# Designing a minibinder against dCMP deaminase

Target, dCMP deaminase: MKWDLFWLGLARYTSAASKDPSTKVGAVVVNDKRQVISLGYNGFPRKVADTPERLNNRDEKYKLVVHAEANAIVNATGPLDGCTLYVWPFMPCSGCAGLIAQAGIKRVVSLPDDNPRWAASFEVTRSLFAEVGIELVLLPHPIGAAGLVLSSFMDDLRPDS

Starting binder, 76 residues: DEDIVIEVDAEDVELDDDLDLDELLKKLKKKARAALKKSGKKVAAWEKIRIKIKMPGFVILIAPDGEYFVETVPLN

Modelled complex:
Amino acid sequence: MKWDLFWLGLARYTSAASKDPSTKVGAVVVNDKRQVISLGYNGFPRKVADTPERLNNRDEKYKLVVHAEANAIVNATGPLDGCTLYVWPFMPCSGCAGLIAQAGIKRVVSLPDDNPRWAASFEVTRSLFAEVGIELVLLPHPIGAAGLVLSSFMDDLRPDS
Amino acid sequence: DEDIVIEVDAEDVELDDDLDLDELLKKLKKKARAALKKSGKKVAAWEKIRIKIKMPGFVILIAPDGEYFVETVPLN
């Protein structure tokens, strides 16, 4: 649990790079040796301009946006088979679930989300993961666990004395 | 004129099943203090200092104001 919270906190930090004005999602892929294979956040593809018109045009944004999970898979620096995927702040949508299964990821860790808008998509993801044997772990919202520890890091190093 | 980056190499830290997260952070702080002391810059411009920690597979850059940046690096 402590390491899962740490990696999920890293996914939260990764999500901060997203330019999406509505929803910022971060993803981290870790192998069984606790090495990070990939990071990803949702955004437009490389070389696509991040203009306010596009970011605030929901129809165009949905056509162009690459999900954090998909970016993490595409950006991987090593084998994905058997890895754990961490997604903040909510579990993968149905659109990414097939890609995650195809990549050979064995375990997905995220947070519960009660927003009914996503409920149908999340149920498709649960059904797919159950069928192919991907473990889905939804941790209780771990306010500040890994993040609180890192937030004091610089304070402890400051040369006030 | 720019940010002062103090690099900390932590790729040699074993992230095995027995490592406690609190013990990891203690090791990282020890390495960071040593790097800061060696740099000689800790007093003059704290607000410009950034700590860059190279971990197995990723780098995290930590700023005094609480900003964090993360990116992947090749595995050894």

The site combines helical and extended parts of the target. Target W3, F6, L10 and Y13 lie along its N-terminal helix, and target L150, F153, M154 and L157 form a hydrophobic helical patch near its C-terminus. Alongside, a loop carrying target R34 to V36 leads into a strand at target I37 to L39. The binder covers this surface with its helices, loops and sheet.

All structures and binding outcomes here are computed by a prediction model, and none is measured. Each step makes substitutions in the reference, meaning the leading design at that point, and is compared with it. Target residues are labelled as such, and all others belong to the binder.

## The binder's sheet and its surroundings

Step 1 combines I51L in strand 2 with V70F in strand 4, and predicted binding deteriorates. In the reference, I51 rests against target M154, and V70 against target L10 and L39. The variant cannot be placed reliably, so its contacts are unknown. A phenyl ring may be too large for the space that valine fills, but the reshaped side chain at 51 could also be responsible.

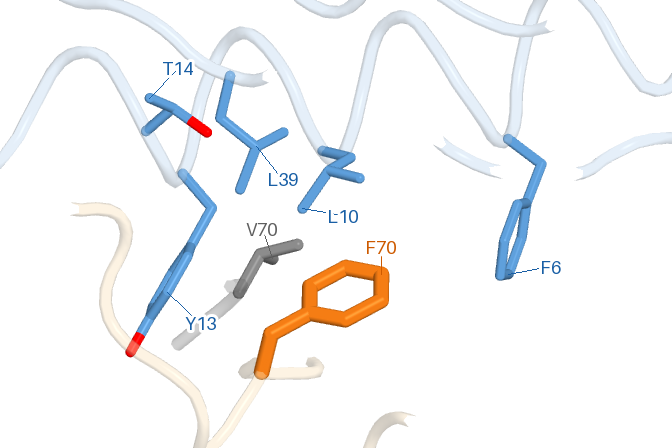
V70F near target F6, L10, Y13, T14 and L39, with the old side chain in gray, the new one in orange and target residues in blue. The close-ups each come from a single predicted structure, whose polar contacts are dashed; the text follows the consensus of the predictions, so the two can differ.

Step 2 makes D22S in helix 1 and K42I in a loop, and modelled affinity is neither gained nor lost. D22 only grazes target K2, and serine holds no stable contact. I42 reaches target P159, which the lysine did not. This extra hydrophobic contact at the rim brings no net benefit, and neither substitution is kept.

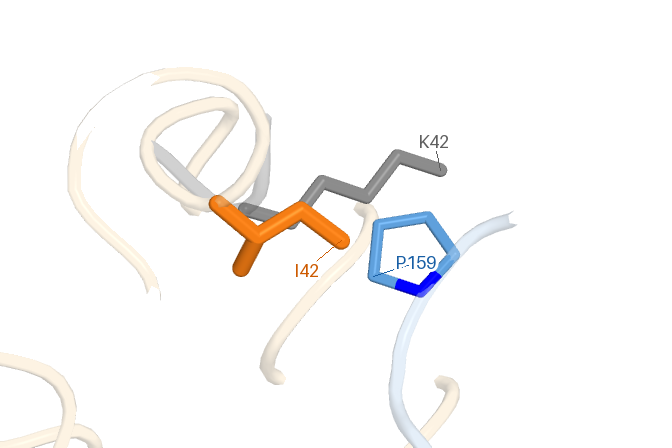
K42I beside target P159.

Step 3 pairs D18H with I53F, which in silico should lower affinity. Loop residue D18 has no lasting contact with the target, whereas I53 in strand 2 lies against target F153. The variant has no dependable pose. Crowding between two aromatic rings is a plausible cause, though the histidine's share cannot be separated.

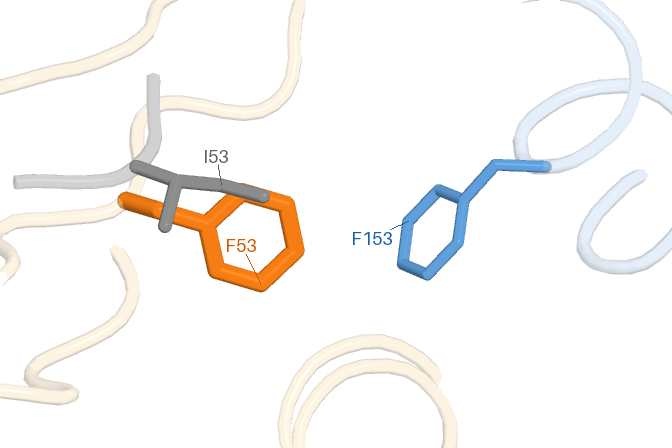
I53F beside target F153.

Step 4 makes F58V in strand 3, which is predicted to come out ahead of the reference. The phenylalanine touches target W7, L10 and V36, and the valine retains only target V36. Elsewhere, however, I51 gains target F153 and L157, and M55 gains target F6. The inference is that a smaller side chain, well suited to a strand, lets the rest of the sheet settle against the target. F58V is carried forward.

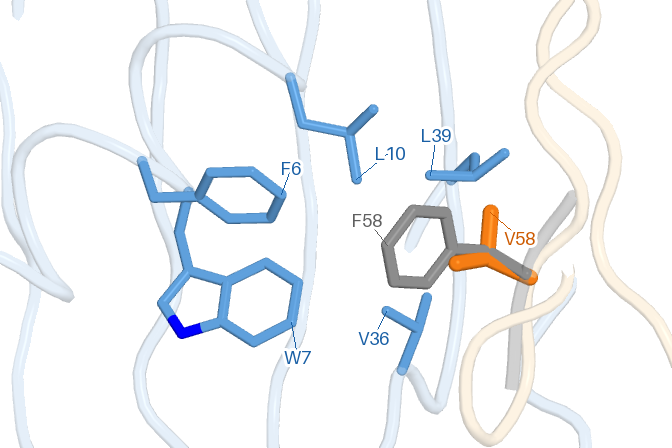
F58V among target F6, W7, L10, V36 and L39.

Step 5, L25N with G57V, yields an impaired binder in the prediction. L25 in helix 1 contacts target V149, while G57 sits in the loop before strand 3 and just brushes target V36. No trustworthy pose emerges. Asparagine puts a polar amide on a hydrophobic face, and valine restricts a backbone that glycine leaves flexible, so either could do the damage.

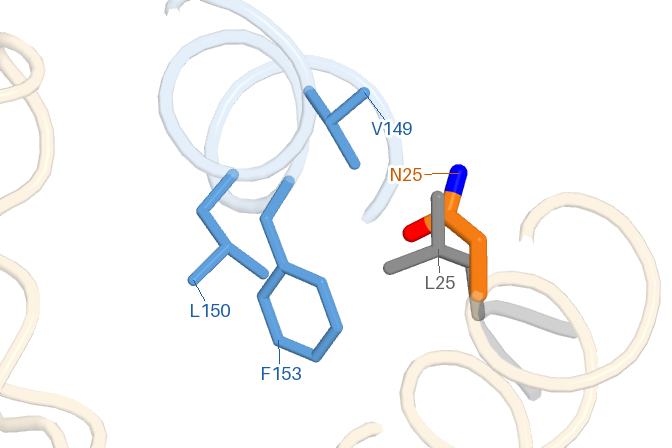
L25N near target V149, L150 and F153, with the variant laid onto the earlier design's pose.

## Strand 4, the glycine loop and helix 1

Step 6 introduces A63S and Y68L, and its predicted binding is about level with the reference. Position 63 in strand 3 stays at the fringe of target M154. In strand 4, Y68 now contacts target Y13, and leucine reaches both that residue and target L150. Meanwhile L21 loses target V149, K29 loses target L157 and V70 loses target Y13. Gains and losses may cancel, and the reference stays.

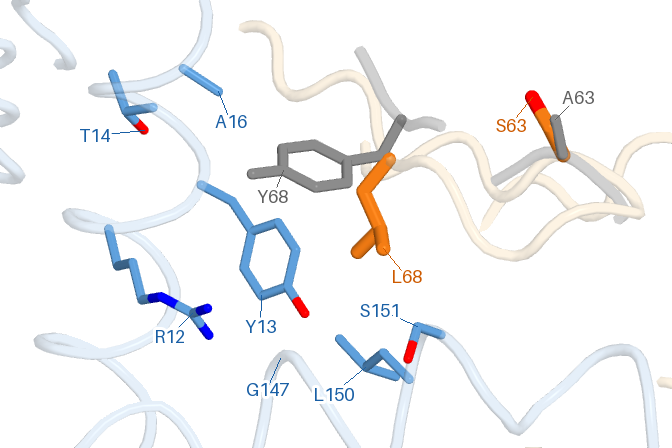
Y68L and A63S, with target residues including Y13, T14, L150 and S151.

With L28M and V70H in step 7, binding probably weakens. Methionine preserves the contact that L28 makes from helix 1 to target F153. V70 bridges target L10, Y13 and L39, but histidine keeps only target Y13. I60 also loses target L10, and I62 loses target L150. The contacts point toward the polar ring as a poor fit for this hydrophobic spot, although it is not tested alone.

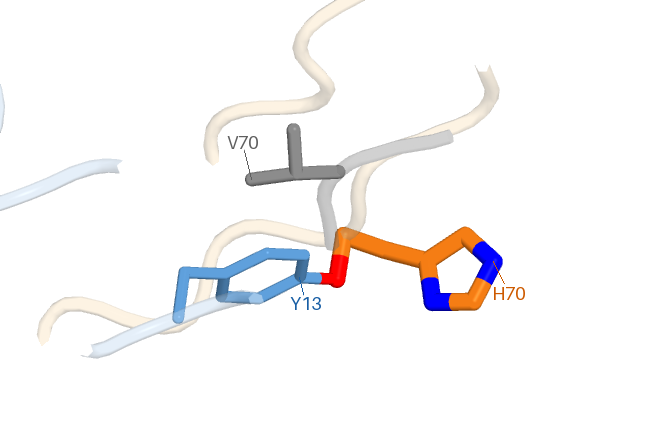
V70H beside target Y13, with the old binder laid onto the new pose.

Step 8 makes G57Y alone, and a large amount of predicted affinity is lost. The glycine's faint contact with target V36 gives way to a complex that cannot be modelled with confidence. Position 57 follows P56, whose backbone hydrogen bonds to that of target V36. The loop probably needs glycine's small size or backbone freedom, which would also fit the result with valine in step 5.

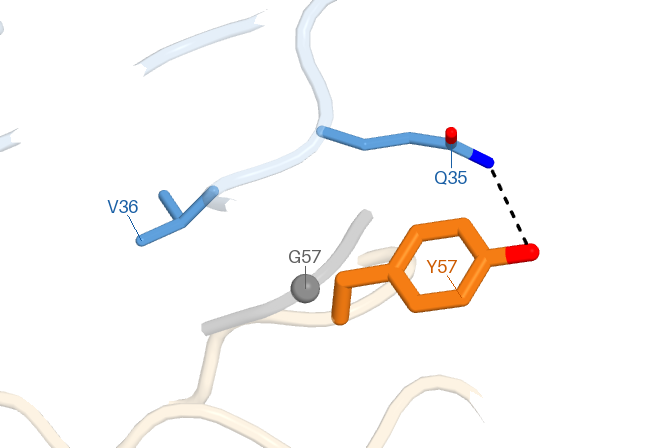
G57Y near target Q35 and V36.

In step 9, L25A should leave computed affinity about the same. Leucine's contact with target V149 is replaced by a marginal one with target F153. D16 loses its backbone hydrogen bond to target R34, L24 loses target W3 and K29 loses target L157, all without evident cost. Bulk at 25 therefore seems dispensable, though alanine says little about tolerance for asparagine. The reference keeps L25.

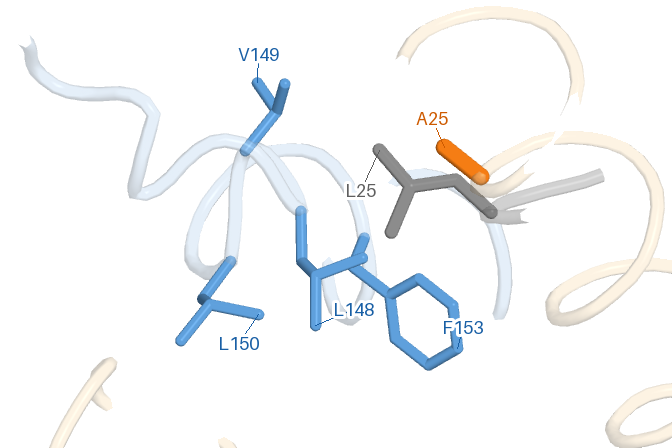
L25A near target L148, V149, L150 and F153.

Step 10 makes Y68I, which the model places ahead of the reference. Isoleucine keeps target Y13 and adds target L150, linking the two helical parts of the site. L15 loses its contact with target W3 and its backbone hydrogen bond to target R34, and D17 loses its salt bridge to that arginine.

Leucine reaches the same target residues in step 6 without a gain, so contacts alone do not explain the difference. Isoleucine's β-branching may suit the strand better, although A63S complicates the comparison. Y68I is carried forward.

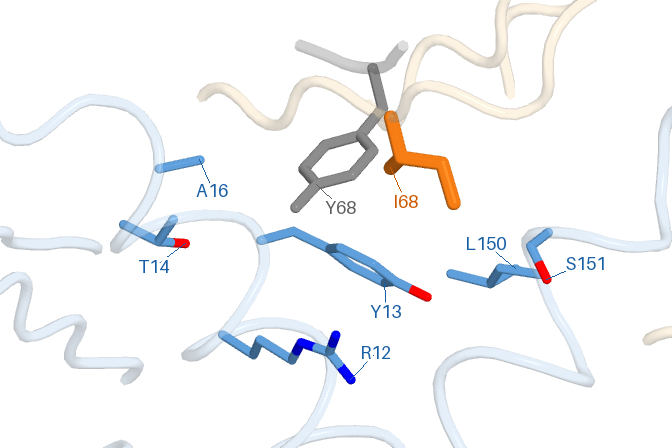
Y68I among target residues including Y13, T14, L150 and S151.

## The target's strand edge and hydrophobic patches

Step 11, P56K, gives a severely impaired binder in the prediction. Both side chains touch target Q35, but the backbone hydrogen bond to target V36 disappears with lysine. I51 also loses target F153, and M55 loses target W3 and F6. L15 regains contacts with target W3 and R34, evidently without compensating. Proline probably holds this loop in the shape needed to pair with the target and seat the neighbouring strand.

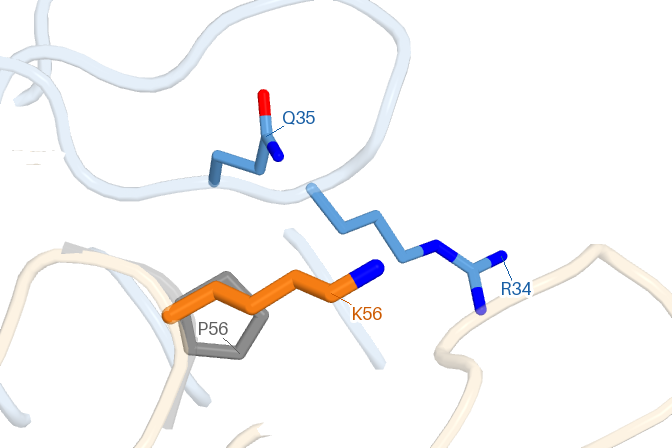
P56K near target R34 and Q35.

Step 12 combines L15M and T72Q, and is predicted to bind more tightly than the reference. Loop position 15 has no consistent target contact before or after. In strand 4, T72 lies against target S38 and L39. Glutamine keeps that packing and adds hydrogen bonds to the backbone of target I37, L39 and N75. Its longer reach and its amide, which both donates and accepts, suit exposed backbone groups. That makes T72Q the likelier contributor, though it is not isolated. Both substitutions are carried forward.

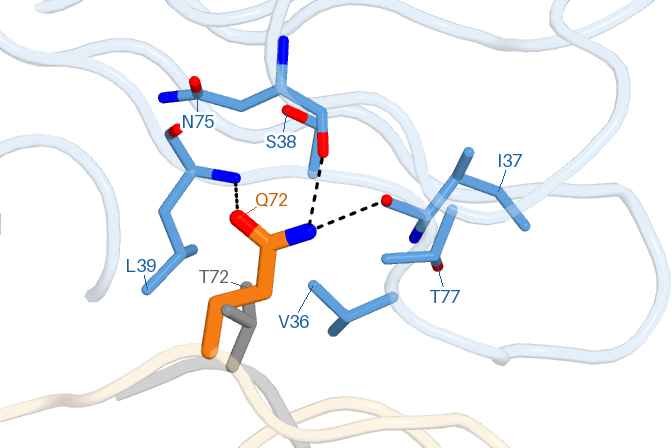
T72Q among target V36, I37, S38, L39, N75 and T77.

With D3P in step 13, predicted binding persists essentially unchanged. Neither residue engages the target from this loop at the binder's N-terminus, consistent with a position outside the interface. D3 remains.

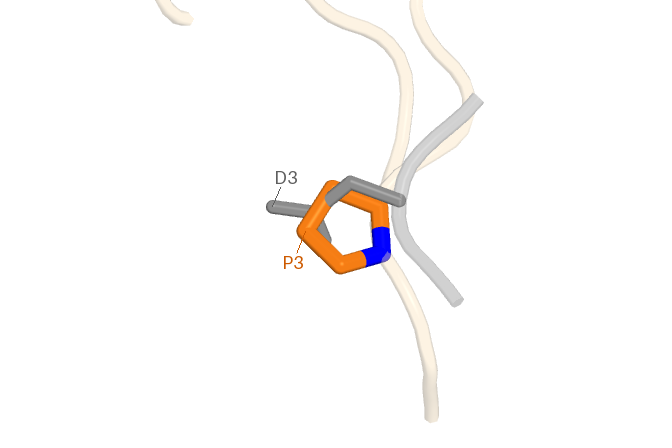
D3P, with no target residue close enough to be drawn.

Step 14 makes D20E and I53L, and computed affinity shows no clear gain or loss. Loop position 20 skims target W3 with either acid, and leucine maintains the contact with target F153. L19 gains a backbone hydrogen bond to target R34. Set beside step 3, this suggests that 53 accepts an aliphatic side chain of similar size, while an aromatic one is doubtful. The reference stays.

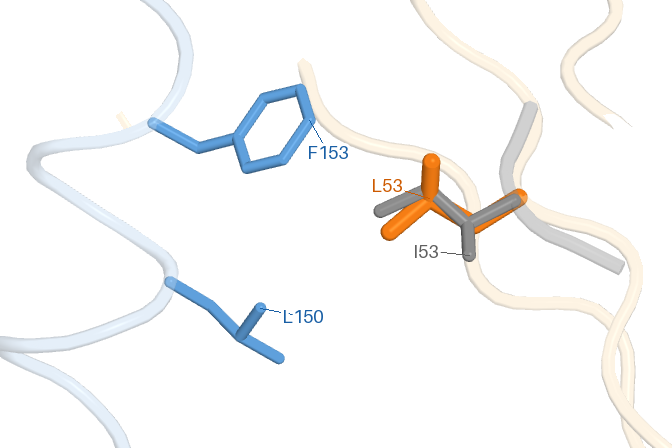
I53L near target L150 and F153.

Step 15 pairs L24I with I62F, which in silico should barely alter affinity. In helix 1, position 24 adds target F6 to its contact with target W3. In strand 3, the phenylalanine adds target L150 to target F153 and M154. Nearby contacts are traded: M15 gains target W3, D17 a salt bridge to target R34 and D18 a backbone hydrogen bond to target K2. L21 loses target K2 and W3, and D22 its salt bridge to target K2. There appears to be room for a ring at 62, but the pair is not adopted.

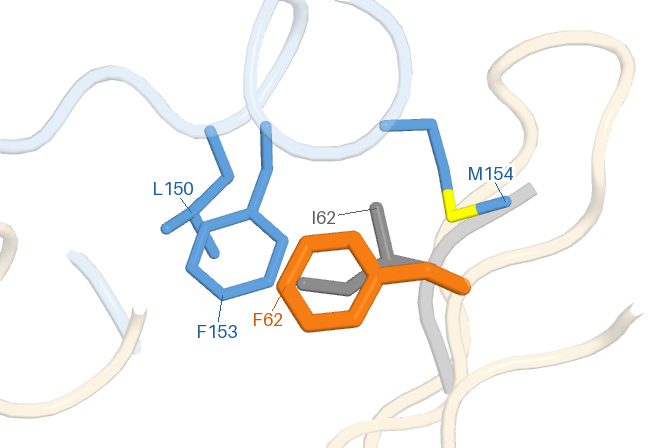
I62F against target L150, F153 and M154.

Step 16 makes V70I and E71D, and is expected to fall behind the reference. V70 here contacts target Y13, T14 and L39, while isoleucine trades target T14 for target L10. Position 71 remains on the margin of target L39. These small shifts do not explain the decline. Even one extra carbon at 70 may be too much, or aspartate, a poor strand former, may unsettle strand 4.

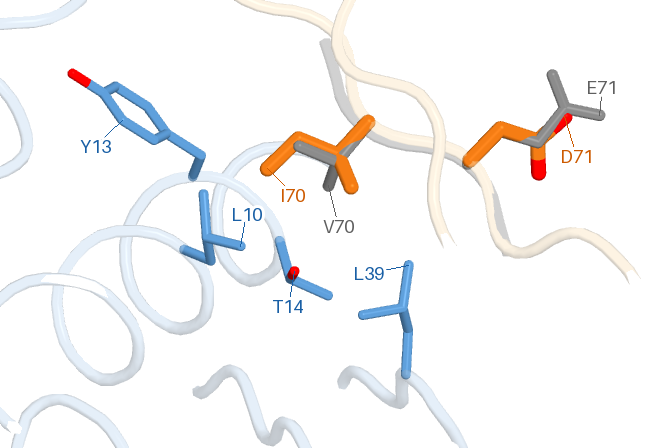
V70I and E71D, with target L10, Y13, T14 and L39.

## The binder's helices and the ends of the target

Step 17 combines L21P and V43K, and the prediction is an improved binder. Proline, at the start of helix 1, keeps leucine's contacts with target K2, W3 and F6. In helix 2, position 43 moves from target P159 to target D160, where a positive charge is a reasonable match, although no salt bridge is seen. V58 and V70 both gain target L10, while L25 loses target V149, L28 loses target F153 and D22 loses its salt bridge to target K2.

Proline is well tolerated in a helix's first turn and offers a nonpolar ring to aromatic neighbours. Either substitution could account for the gain, and both are carried forward.

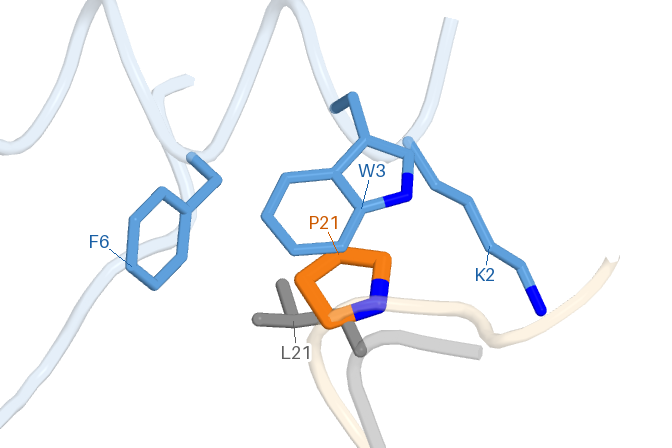
L21P against target K2, W3 and F6.

Step 18 makes P21E, which is predicted to bind far more loosely than the reference. Glutamate gives up target K2, W3 and F6 and only grazes target V149. L19 loses its backbone hydrogen bond to target W3. New backbone hydrogen bonds, from M15 to target R34 and from D16 to target W3, do not make up for this, nor does a salt bridge from D17 to target R34. Since leucine and proline both occupy the aromatic patch, the likely problem is a charged side chain where a nonpolar one fits.

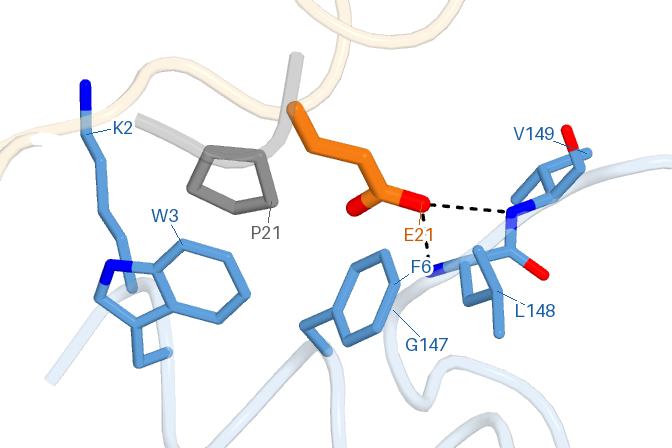
P21E with target residues including K2, W3, F6 and V149.

## The interface as a whole

The best design comes from step 17 and carries L15M, L21P, V43K, F58V, Y68I and T72Q. Its modelled interface is confident, and its predicted binding is far better than that of the starting binder.

Final binder: DEDIVIEVDAEDVEMDDDLDPDELLKKLKKKARAALKKSGKKKAAWEKIRIKIKMPGVVILIAPDGEIFVEQVPLN

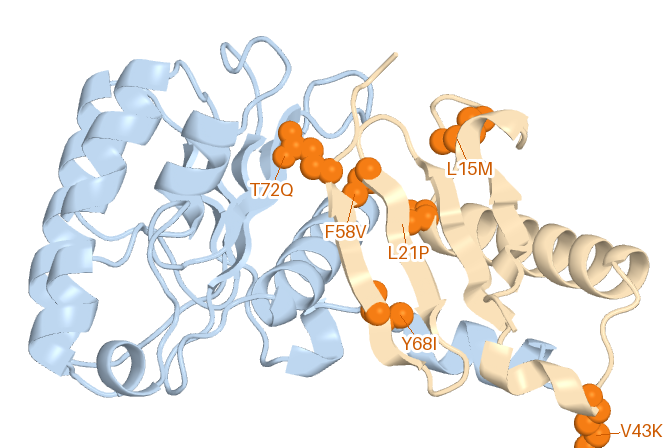
The final complex, with the target in pale blue, the binder in pale orange and the side chains that differ from the start as orange spheres.

The predictions favor compact, branched hydrophobic side chains across the sheet: V58 against target L10, V36 and L39, I68 between target Y13 and L150, and V70 against target L10, Y13 and L39. Every replacement of V70 fares worse, though each comes with a second substitution. W46, I51, I53 and I62 cover the patch around target F153 and M154, and I60 meets target L10 and L150. K29 and R33 add polar contacts to target D156, although these, like W46 and I60, are never varied.

At the edges, the predictions favor P56 and G57 beside target V36, a glutamine at 72 that reaches the target's backbone, and a nonpolar residue at 21 against target W3 and F6. The clearest things to avoid are a bulky residue at 57, lysine in place of P56 and an acid at 21. Extra contacts at the rim, especially with target R34, come and go without tracking predicted affinity, so they are a poor trade for a well-seated hydrophobic core.